# Designing a nanobody against holo-[acyl-carrier-protein] synthase

The site addressed here on holo-[acyl-carrier-protein] synthase poses a mixed chemical problem. Its largely helical surface sets aromatic and aliphatic side chains among arginines and glutamates, so a binder has to cover nonpolar surface while accommodating charges of both signs. All structures and outcomes below are computed, and no statement about binding rests on an experiment.

Target sequence: MKVIGIGIDVVEVDRIKSSVEEFSERFLNRVFTKSEQEYCHKQKMPELHLAARFAAKEAVAKAFGTGIGTELGWLDMEILRKESGEPEVQLRGDAKEYARQRRVKQIMVSLTHAKQYAAANAVILGT

Starting nanobody: QVQLQESGGGLVQAGGSLRLSCAASGNIFRLPLIGWYRQAPGKEREFVAAIFFDGDTEYADSVKGRFTISRDNAKNTVYLQMNSLKPEDTAVYYCASLLKEYWGQGTQVTVSS

Backbone model:
């Protein structure tokens, strides 16, 4: 088991907030799954949690070395929470197959946010 | 680094047309959205139009039916076709990827009566 890649991303929370205010569900539905939106909207300040998940998807894509695109789409990555509160990444569709082709065995993420910024890192492990 | 460069501004009579271009030096069009904003003298910057990575579009009410945003992925370029221009459209126009804070330098559009 070896590190295949590492990624990090930071995003301004206000950028996400402004995109939600301006584009509403048109922005949300293109970037976040329904489950992600439902979880985030239950939080006191949804934009913080949305920003963190945006950063997490960017970080995962950077860890693969591709960025967001054909192999790793916005909706092909879902940032979930375990009962422990720990973040978890699920890949779907073409992204799941792409990860298999790259021999990825585990994707680890960490998310954080403050008033102005959200950040995430990702490490992908494989053979 | 991603760089944005606007072009196509100029002086045009009311009722005329211009096409603005936003050329990007990287894969900035893969971000969720790229937008055009404008700022008239003494006013705050305001939203004009946006195009999402899947090609869907959004417009400010003041430009609906007159402006069209589009993209050419092969040229890594976003366009703003501006028709039926009014003096109120006079502004510096900026291309931006708002989520990652990439802005162009702006291009002046002046619409005379």
């Amino acid at each position: 088991m070896k590190v295949i890649g590492i990624g990090i991303d930071v995003v301004e929370v206000d950028r996400i907030k402004s995109s939600v205010e301006e584009f509403s569900e048109r922005f949300l539905n293109r970037v976040f799954t329904k489950s992600e939106q439902e979880y985030c909207h239950k939080q006191k300040m949804p934009e913080l949690h949305l920003a963190a998940r945006f950063a997490a998807k960017e970080a995962v894509a950077k860890a693969f070395g591709t960025g967001i695109g054909t192999e790793l789409g916005w909706l092909d990555m879902e940032i979930l929470r375990k009962e422990s509160g720990e973040p978890e990444v699920q890949l779907r569709g073409d992204a799941k197959e792409y990860a298999r082709q790259r021999r990825v065995k585990q994707i680890m993420v960490s998310l954080t946010h403050a008033k102005q910024y959200a950040a995430a890192n990702a490490v992908i492990l494989g053979t | 680094q991603v760089q944005l460069q606007e072009s196509g501004g100029g002086l045009v009579q009311a009722g005329g047309s211009l096409r603005l271009s936003c050329a990007a030096s990287g894969n900035i069009f893969r971000l969720p959205l790229i937008g055009w904003y404008r700022q008239a003298p003494g006013k705050e910057r305001e939203f004009v139009a946006a195009i999402f990575f899947d090609g869907d579009t959004e417009y400010a009410d003041s430009v609906k039916g007159r402006f069209t945003i589009s993209r050419d992925n092969a040229k890594n370029t976003v366009y703003l076709q501006m028709n039926s221009l009014k003096p109120e459209d006079t502004a510096v126009y900026y291309c931006a990827s708002l989520l990652k804070e990439y802005w162009g330098q702006g291009t002046q559009v002046t619409v005379s009566s």

Residues are numbered sequentially along each chain, not by an antibody scheme. Each round makes one edit to the template, the best design so far, and is compared with it.

## 1. F53Y

Phe53, in the binder's CDR2, lies against target Arg30 and Trp74. Replacing it with tyrosine is predicted to strengthen binding, and the edit enters the template. The ring keeps both contacts and adds a hydrogen bond to the backbone of target Arg30. The hydroxyl probably supplies a polar anchor at no cost in packing.

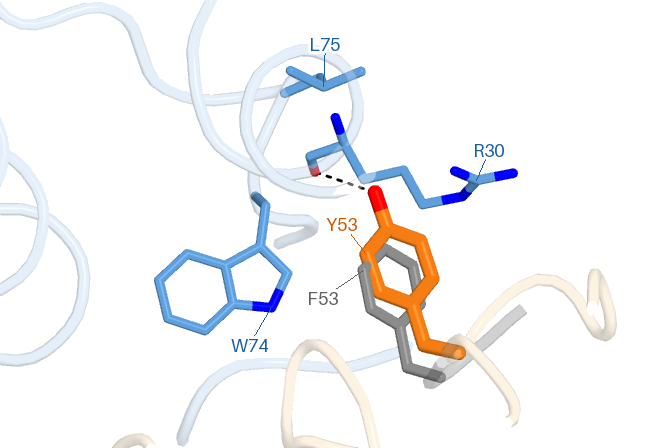
F53Y beside target Arg30, Trp74 and Leu75, with the old side chain gray, the new one orange and target residues blue. Here and below, any dashes link polar atoms that lie close in one sampled model; the text counts only contacts that most of the models share.

## 2. F52E

The neighbouring binder residue, Phe52, rests on target Phe23, Arg26 and Arg30. With glutamate here, the design ranks far lower. Glu52 forms a salt bridge with target Arg30 but leaves Phe23 and Arg26, and the pose shifts, taking binder Pro32 off target Phe27 and Val31. An ion pair seems a poor substitute for the ring's packing.

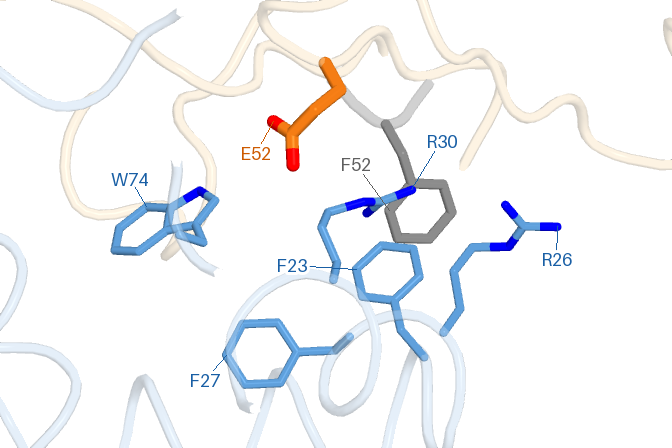
F52E with target Phe23, Arg26, Phe27, Arg30 and Trp74.

## 3. F52M

Methionine now replaces the same binder ring, which spans target Phe23, Arg26 and Arg30. The modelled interface deteriorates sharply. No reliable pose emerges, so new contacts cannot be assigned. Together with round 2, this suggests that the position needs a flat, rigid ring and that hydrophobicity alone is insufficient.

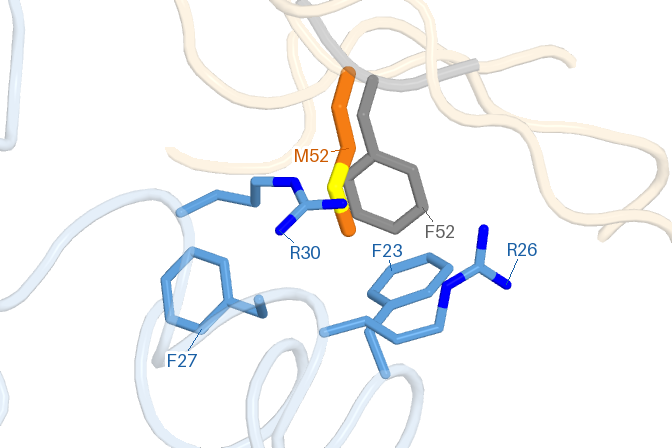
F52M with target Phe23, Arg26, Phe27 and Arg30.

## 4. L33D

Leu33, in the binder's CDR1, touches target Phe23. Aspartate leaves the ranking essentially unchanged, and the template keeps leucine. The pose shifts: Asp33 hydrogen-bonds to target Trp74 and binder Arg30 pairs with target Glu71, while binder Pro32 loses target Phe27, Val31 and Phe54. Gains and losses may cancel, so the tie says little about aspartate in the original pose.

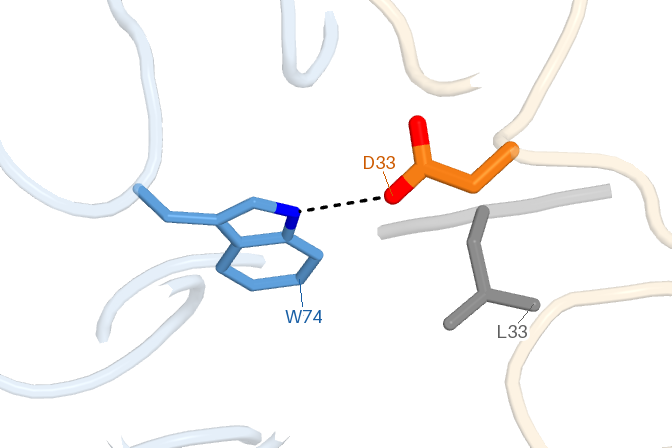
L33D near target Trp74, with the old binder laid onto the new pose.

## 5. Y53K

Binder Tyr53, which contacts target Arg30 and Trp74 and bonds to the Arg30 backbone, becomes lysine. This edit is predicted to weaken binding. Lys53 gives up those interactions and only grazes target Ile68 and Gly69. A flexible cation is probably a poor replacement for a ring beside an arginine.

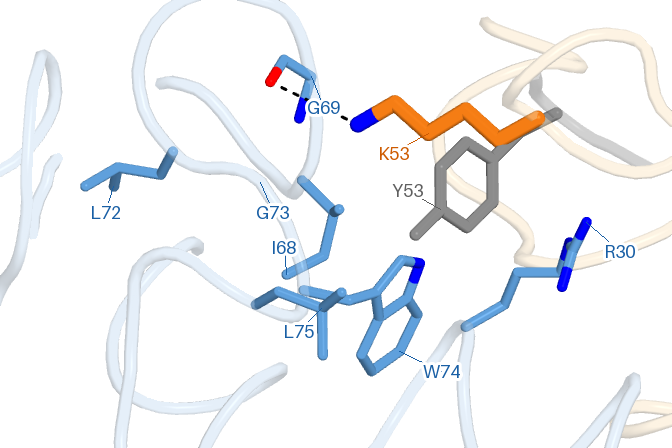
Y53K amid target Arg30, Ile68, Gly69, Trp74 and nearby residues.

## 6. D54T

Asp54, in the binder's CDR2, lies against target Arg30 and forms a salt bridge with it. Threonine is predicted to diminish binding greatly, and the complex cannot be modelled with confidence. Loss of the charge is a plausible cause, although the branched side chain could also disturb the loop.

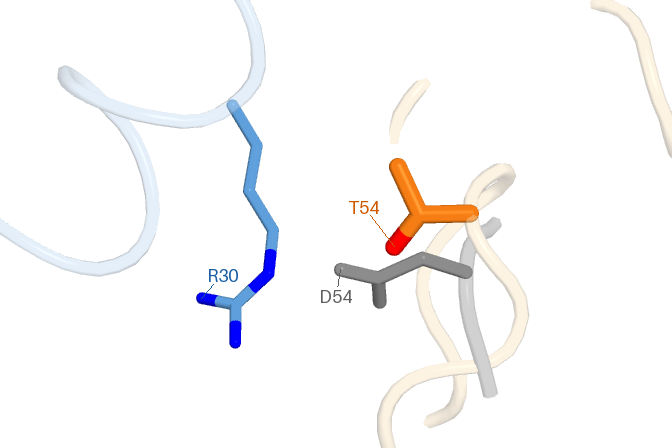
D54T beside target Arg30.

## 7. A50L

Ala50, also in the binder's CDR2, sits against target Phe23. The leucine variant ranks lower. Leu50 still touches Phe23, but the binder's framework residue Phe47 no longer does, and binder Pro32 loses target Phe27 as Leu33 gains it. The extra bulk appears to displace neighbours that already fit.

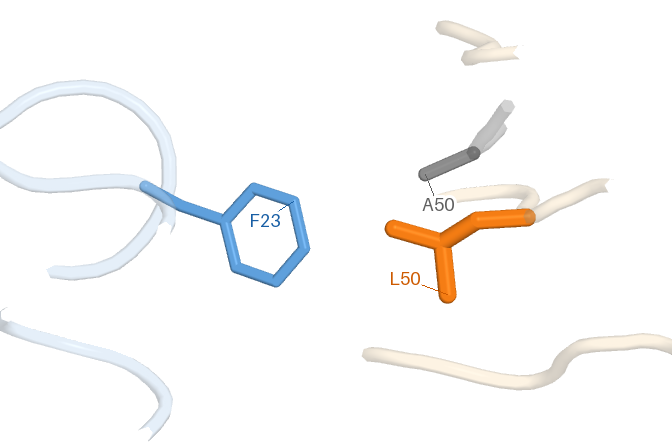
A50L beside target Phe23.

## 8. D54E

Binder Asp54, a salt-bridge partner of target Arg30, is lengthened to glutamate. The modelled interface deteriorates severely. The salt bridge survives, but Glu54 no longer nestles against the arginine, and binder Tyr53 loses both its packing and its backbone hydrogen bond there. Charge alone thus seems insufficient, as an extra methylene may upset the local geometry.

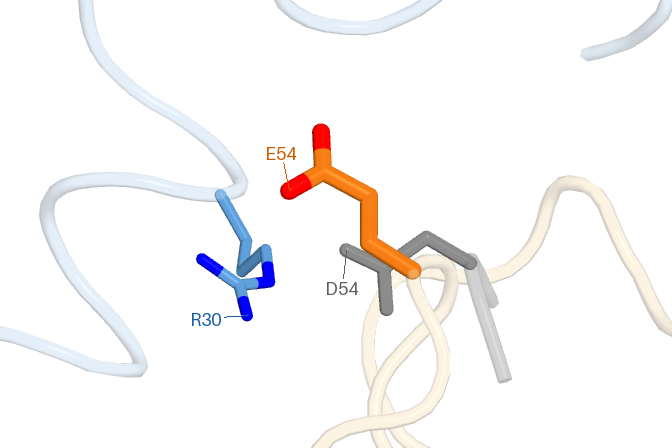
D54E beside target Arg30.

## 9. E58Y

Glu58, in the binder's CDR2, contacts target Phe23 and forms a salt bridge with Arg26. Tyrosine is predicted to boost binding and is carried forward with Tyr53. The new ring lies against both target residues. Its broad face apparently outweighs the loss of the salt bridge and of a backbone hydrogen bond from binder Thr57 to Arg26.

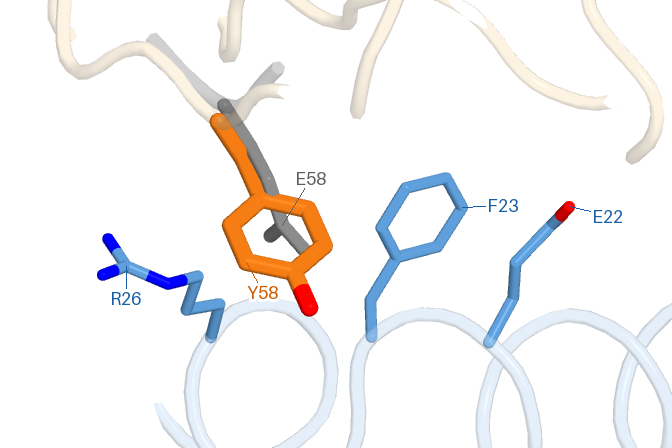
E58Y with target Glu22, Phe23 and Arg26.

## 10. I28S

Ile28, in the binder's CDR1, makes no persistent contact with the target. Changing it to serine is predicted to weaken binding. Ser28 just brushes target Ile68, and among other distant changes, binder Phe47 loses target Glu22 and binder Lys100 loses its salt bridge to target Glu58. Local contacts do not explain the result, though isoleucine may help shape the loop.

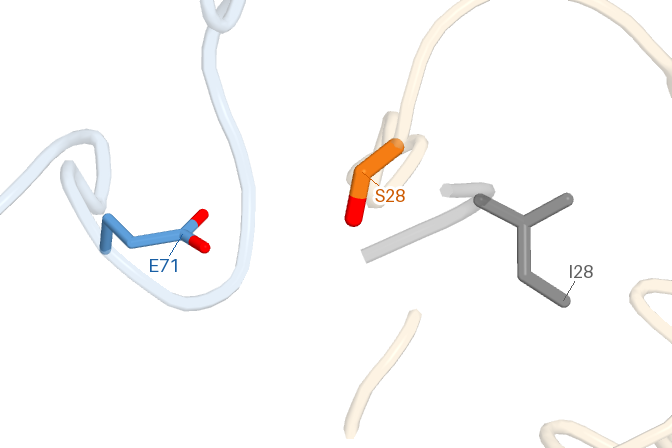
I28S near target Glu71, with the old binder laid onto the new pose.

## 11. E101W

Glu101, in the binder's CDR3, forms a salt bridge with target Arg15 but also lies near the like-charged target Glu12. With tryptophan, the design ranks much lower. Trp101 touches Arg15 without the ion pair, while binder Leu99 loses Arg15 and binder Lys100 loses target Glu58. Any relief of repulsion is probably outweighed by the lost charge pairing and added bulk.

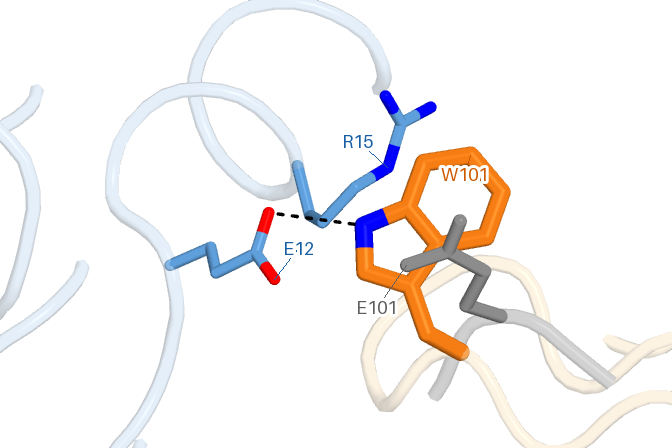
E101W with target Glu12 and Arg15.

## 12. D56E

Asp56, in the binder's CDR2, forms salt bridges with target Arg26 and Arg30. Glutamate makes no appreciable difference to predicted binding, so aspartate stays. Glu56 loses Arg26 but keeps its packing and salt bridge with Arg30. This position seems more tolerant of side-chain length than position 54.

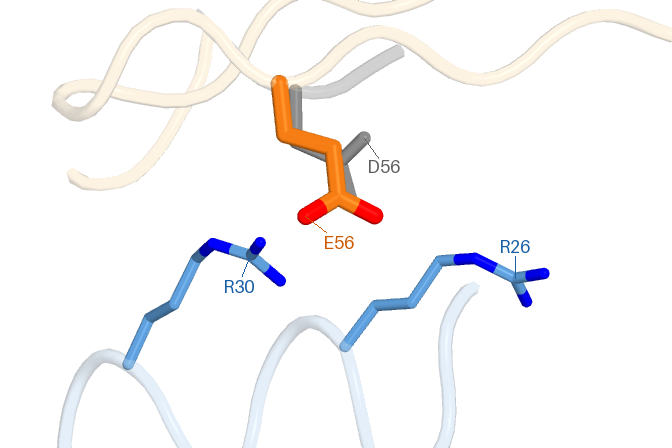
D56E with target Arg26 and Arg30.

## 13. L33I

Binder Leu33, in contact with target Phe23, is exchanged for its isomer isoleucine. The edit is predicted to diminish binding. Ile33 reaches target Phe27 as well as Phe23, while binder Lys100 loses its salt bridge to target Glu58. The contacts offer no clear explanation, although branching close to the backbone may fit poorly here.

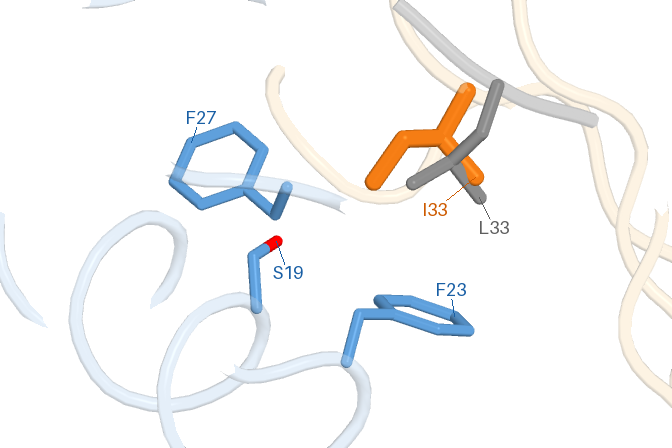
L33I with target Ser19, Phe23 and Phe27.

## 14. Y58K

Binder Tyr58, which covers target Phe23 and Arg26, becomes lysine. The modelled interface deteriorates. Lys58 keeps Phe23 and gains a salt bridge and a hydrogen bond to the backbone at target Glu22, but it abandons Arg26. As in round 9, a ring across Phe23 and Arg26 appears to be worth more than an ion pair.

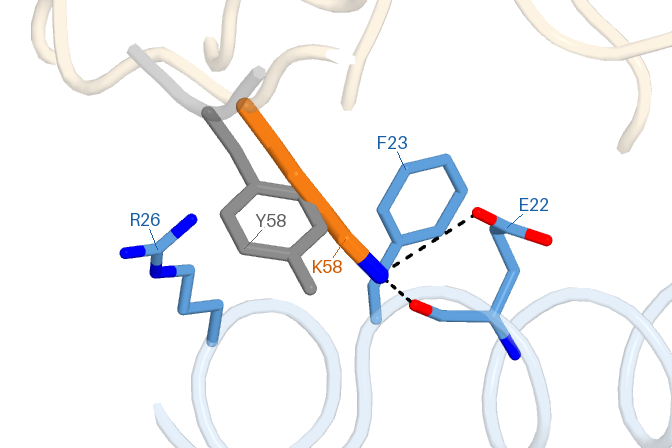
Y58K with target Glu22, Phe23 and Arg26.

## 15. L33Y

Tyrosine replaces binder Leu33, whose target contact is Phe23. The modelled interface improves, and Tyr33 joins the template. It fits against target Ser19, Phe23 and Phe27 and hydrogen-bonds to Ser19. Since isoleucine also reached Phe27, the gain more likely comes from the aromatic ring and the bond to Ser19. Binder Lys100 loses its salt bridges to target Asp9 and Glu58, which suggests that they are dispensable and that losing Glu58 does not by itself explain earlier declines.

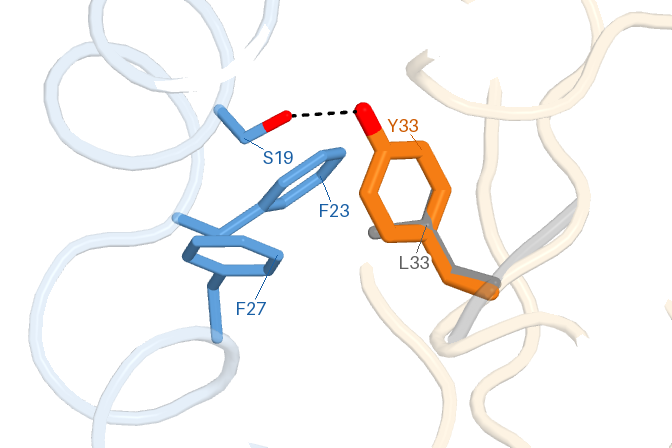
L33Y with target Ser19, Phe23 and Phe27.

## 16. Y58W

Binder Tyr58, lying across target Phe23 and Arg26, is enlarged to tryptophan. The variant ranks about level with the template, which keeps tyrosine. Trp58 preserves both contacts and extends to target Arg30. Either ring appears to suit this surface, with no evident reward for the added reach.

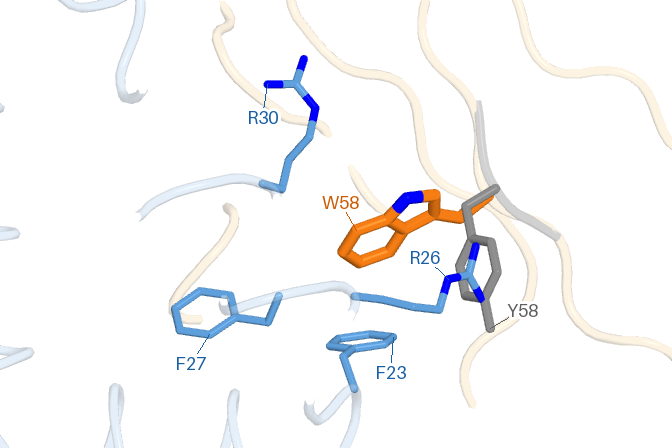
Y58W with target Phe23, Arg26, Phe27 and Arg30, the old binder being laid onto the new pose.

## 17. D54N

Binder Asp54, paired with target Arg30, becomes asparagine, which is similar in shape but uncharged. This is predicted to weaken binding drastically, and no dependable pose is found. Taken with the threonine and glutamate variants, the result suggests that the position needs both a negative charge and a short reach.

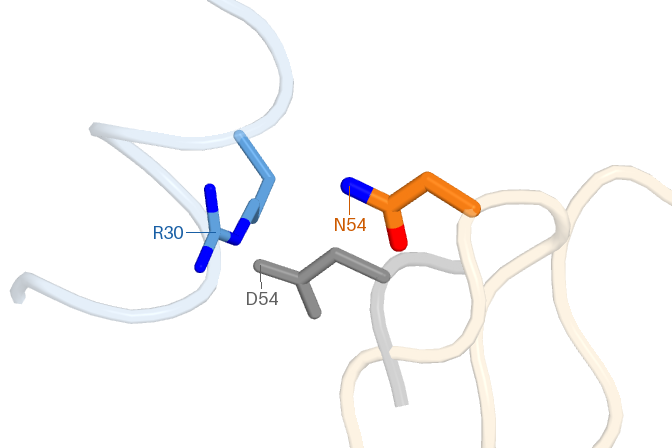
D54N beside target Arg30.

## Final design and interface preferences

The best design carries F53Y, E58Y and L33Y. It ranks far higher than the starting nanobody, and its interface is predicted with confidence.

Final sequence: QVQLQESGGGLVQAGGSLRLSCAASGNIFRLPYIGWYRQAPGKEREFVAAIFYDGDTYYADSVKGRFTISRDNAKNTVYLQMNSLKPEDTAVYYCASLLKEYWGQGTQVTVSS

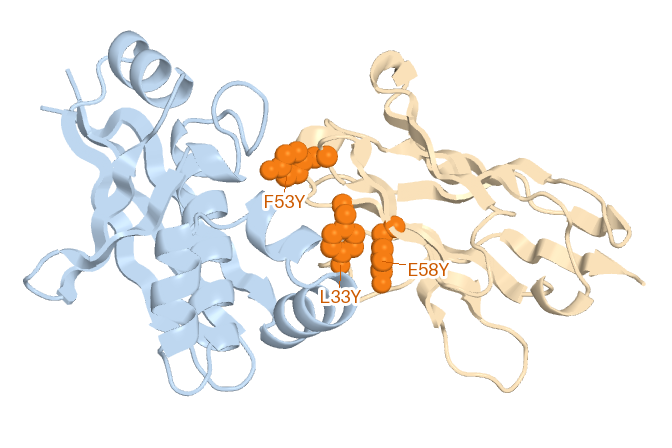
The final complex, with the target pale blue, the binder pale orange and the side chains that differ from the start as orange spheres.

The predictions favor aromatic coverage of the target's Phe23, Arg26, Phe27 and Arg30. On the binder, that means phenylalanine at 52, tyrosine or tryptophan at 58, and tyrosines at 33 and 53, which also hydrogen-bond to target Ser19 and the target Arg30 backbone, respectively. Binder Pro32 and Leu98 contact the hydrophobic patch around target Phe27 and Phe54, but neither was varied.

Acids on the binder are favored at particular points: specifically aspartate at 54, and either aspartate or glutamate at 56, all facing target Arg30. The predictions also prefer the small alanine to leucine at binder position 50, isoleucine to serine at 28, and glutamate to tryptophan at 101, although Glu101 no longer pairs with target Arg15 in the final model.

The changes to avoid, on this computed evidence, are replacing the binder's rings at 52, 53 or 58 with flexible or charged side chains, putting isoleucine at 33, and neutralizing or lengthening Asp54. A new salt bridge does not appear to repay the loss of a well-placed aromatic ring on this surface.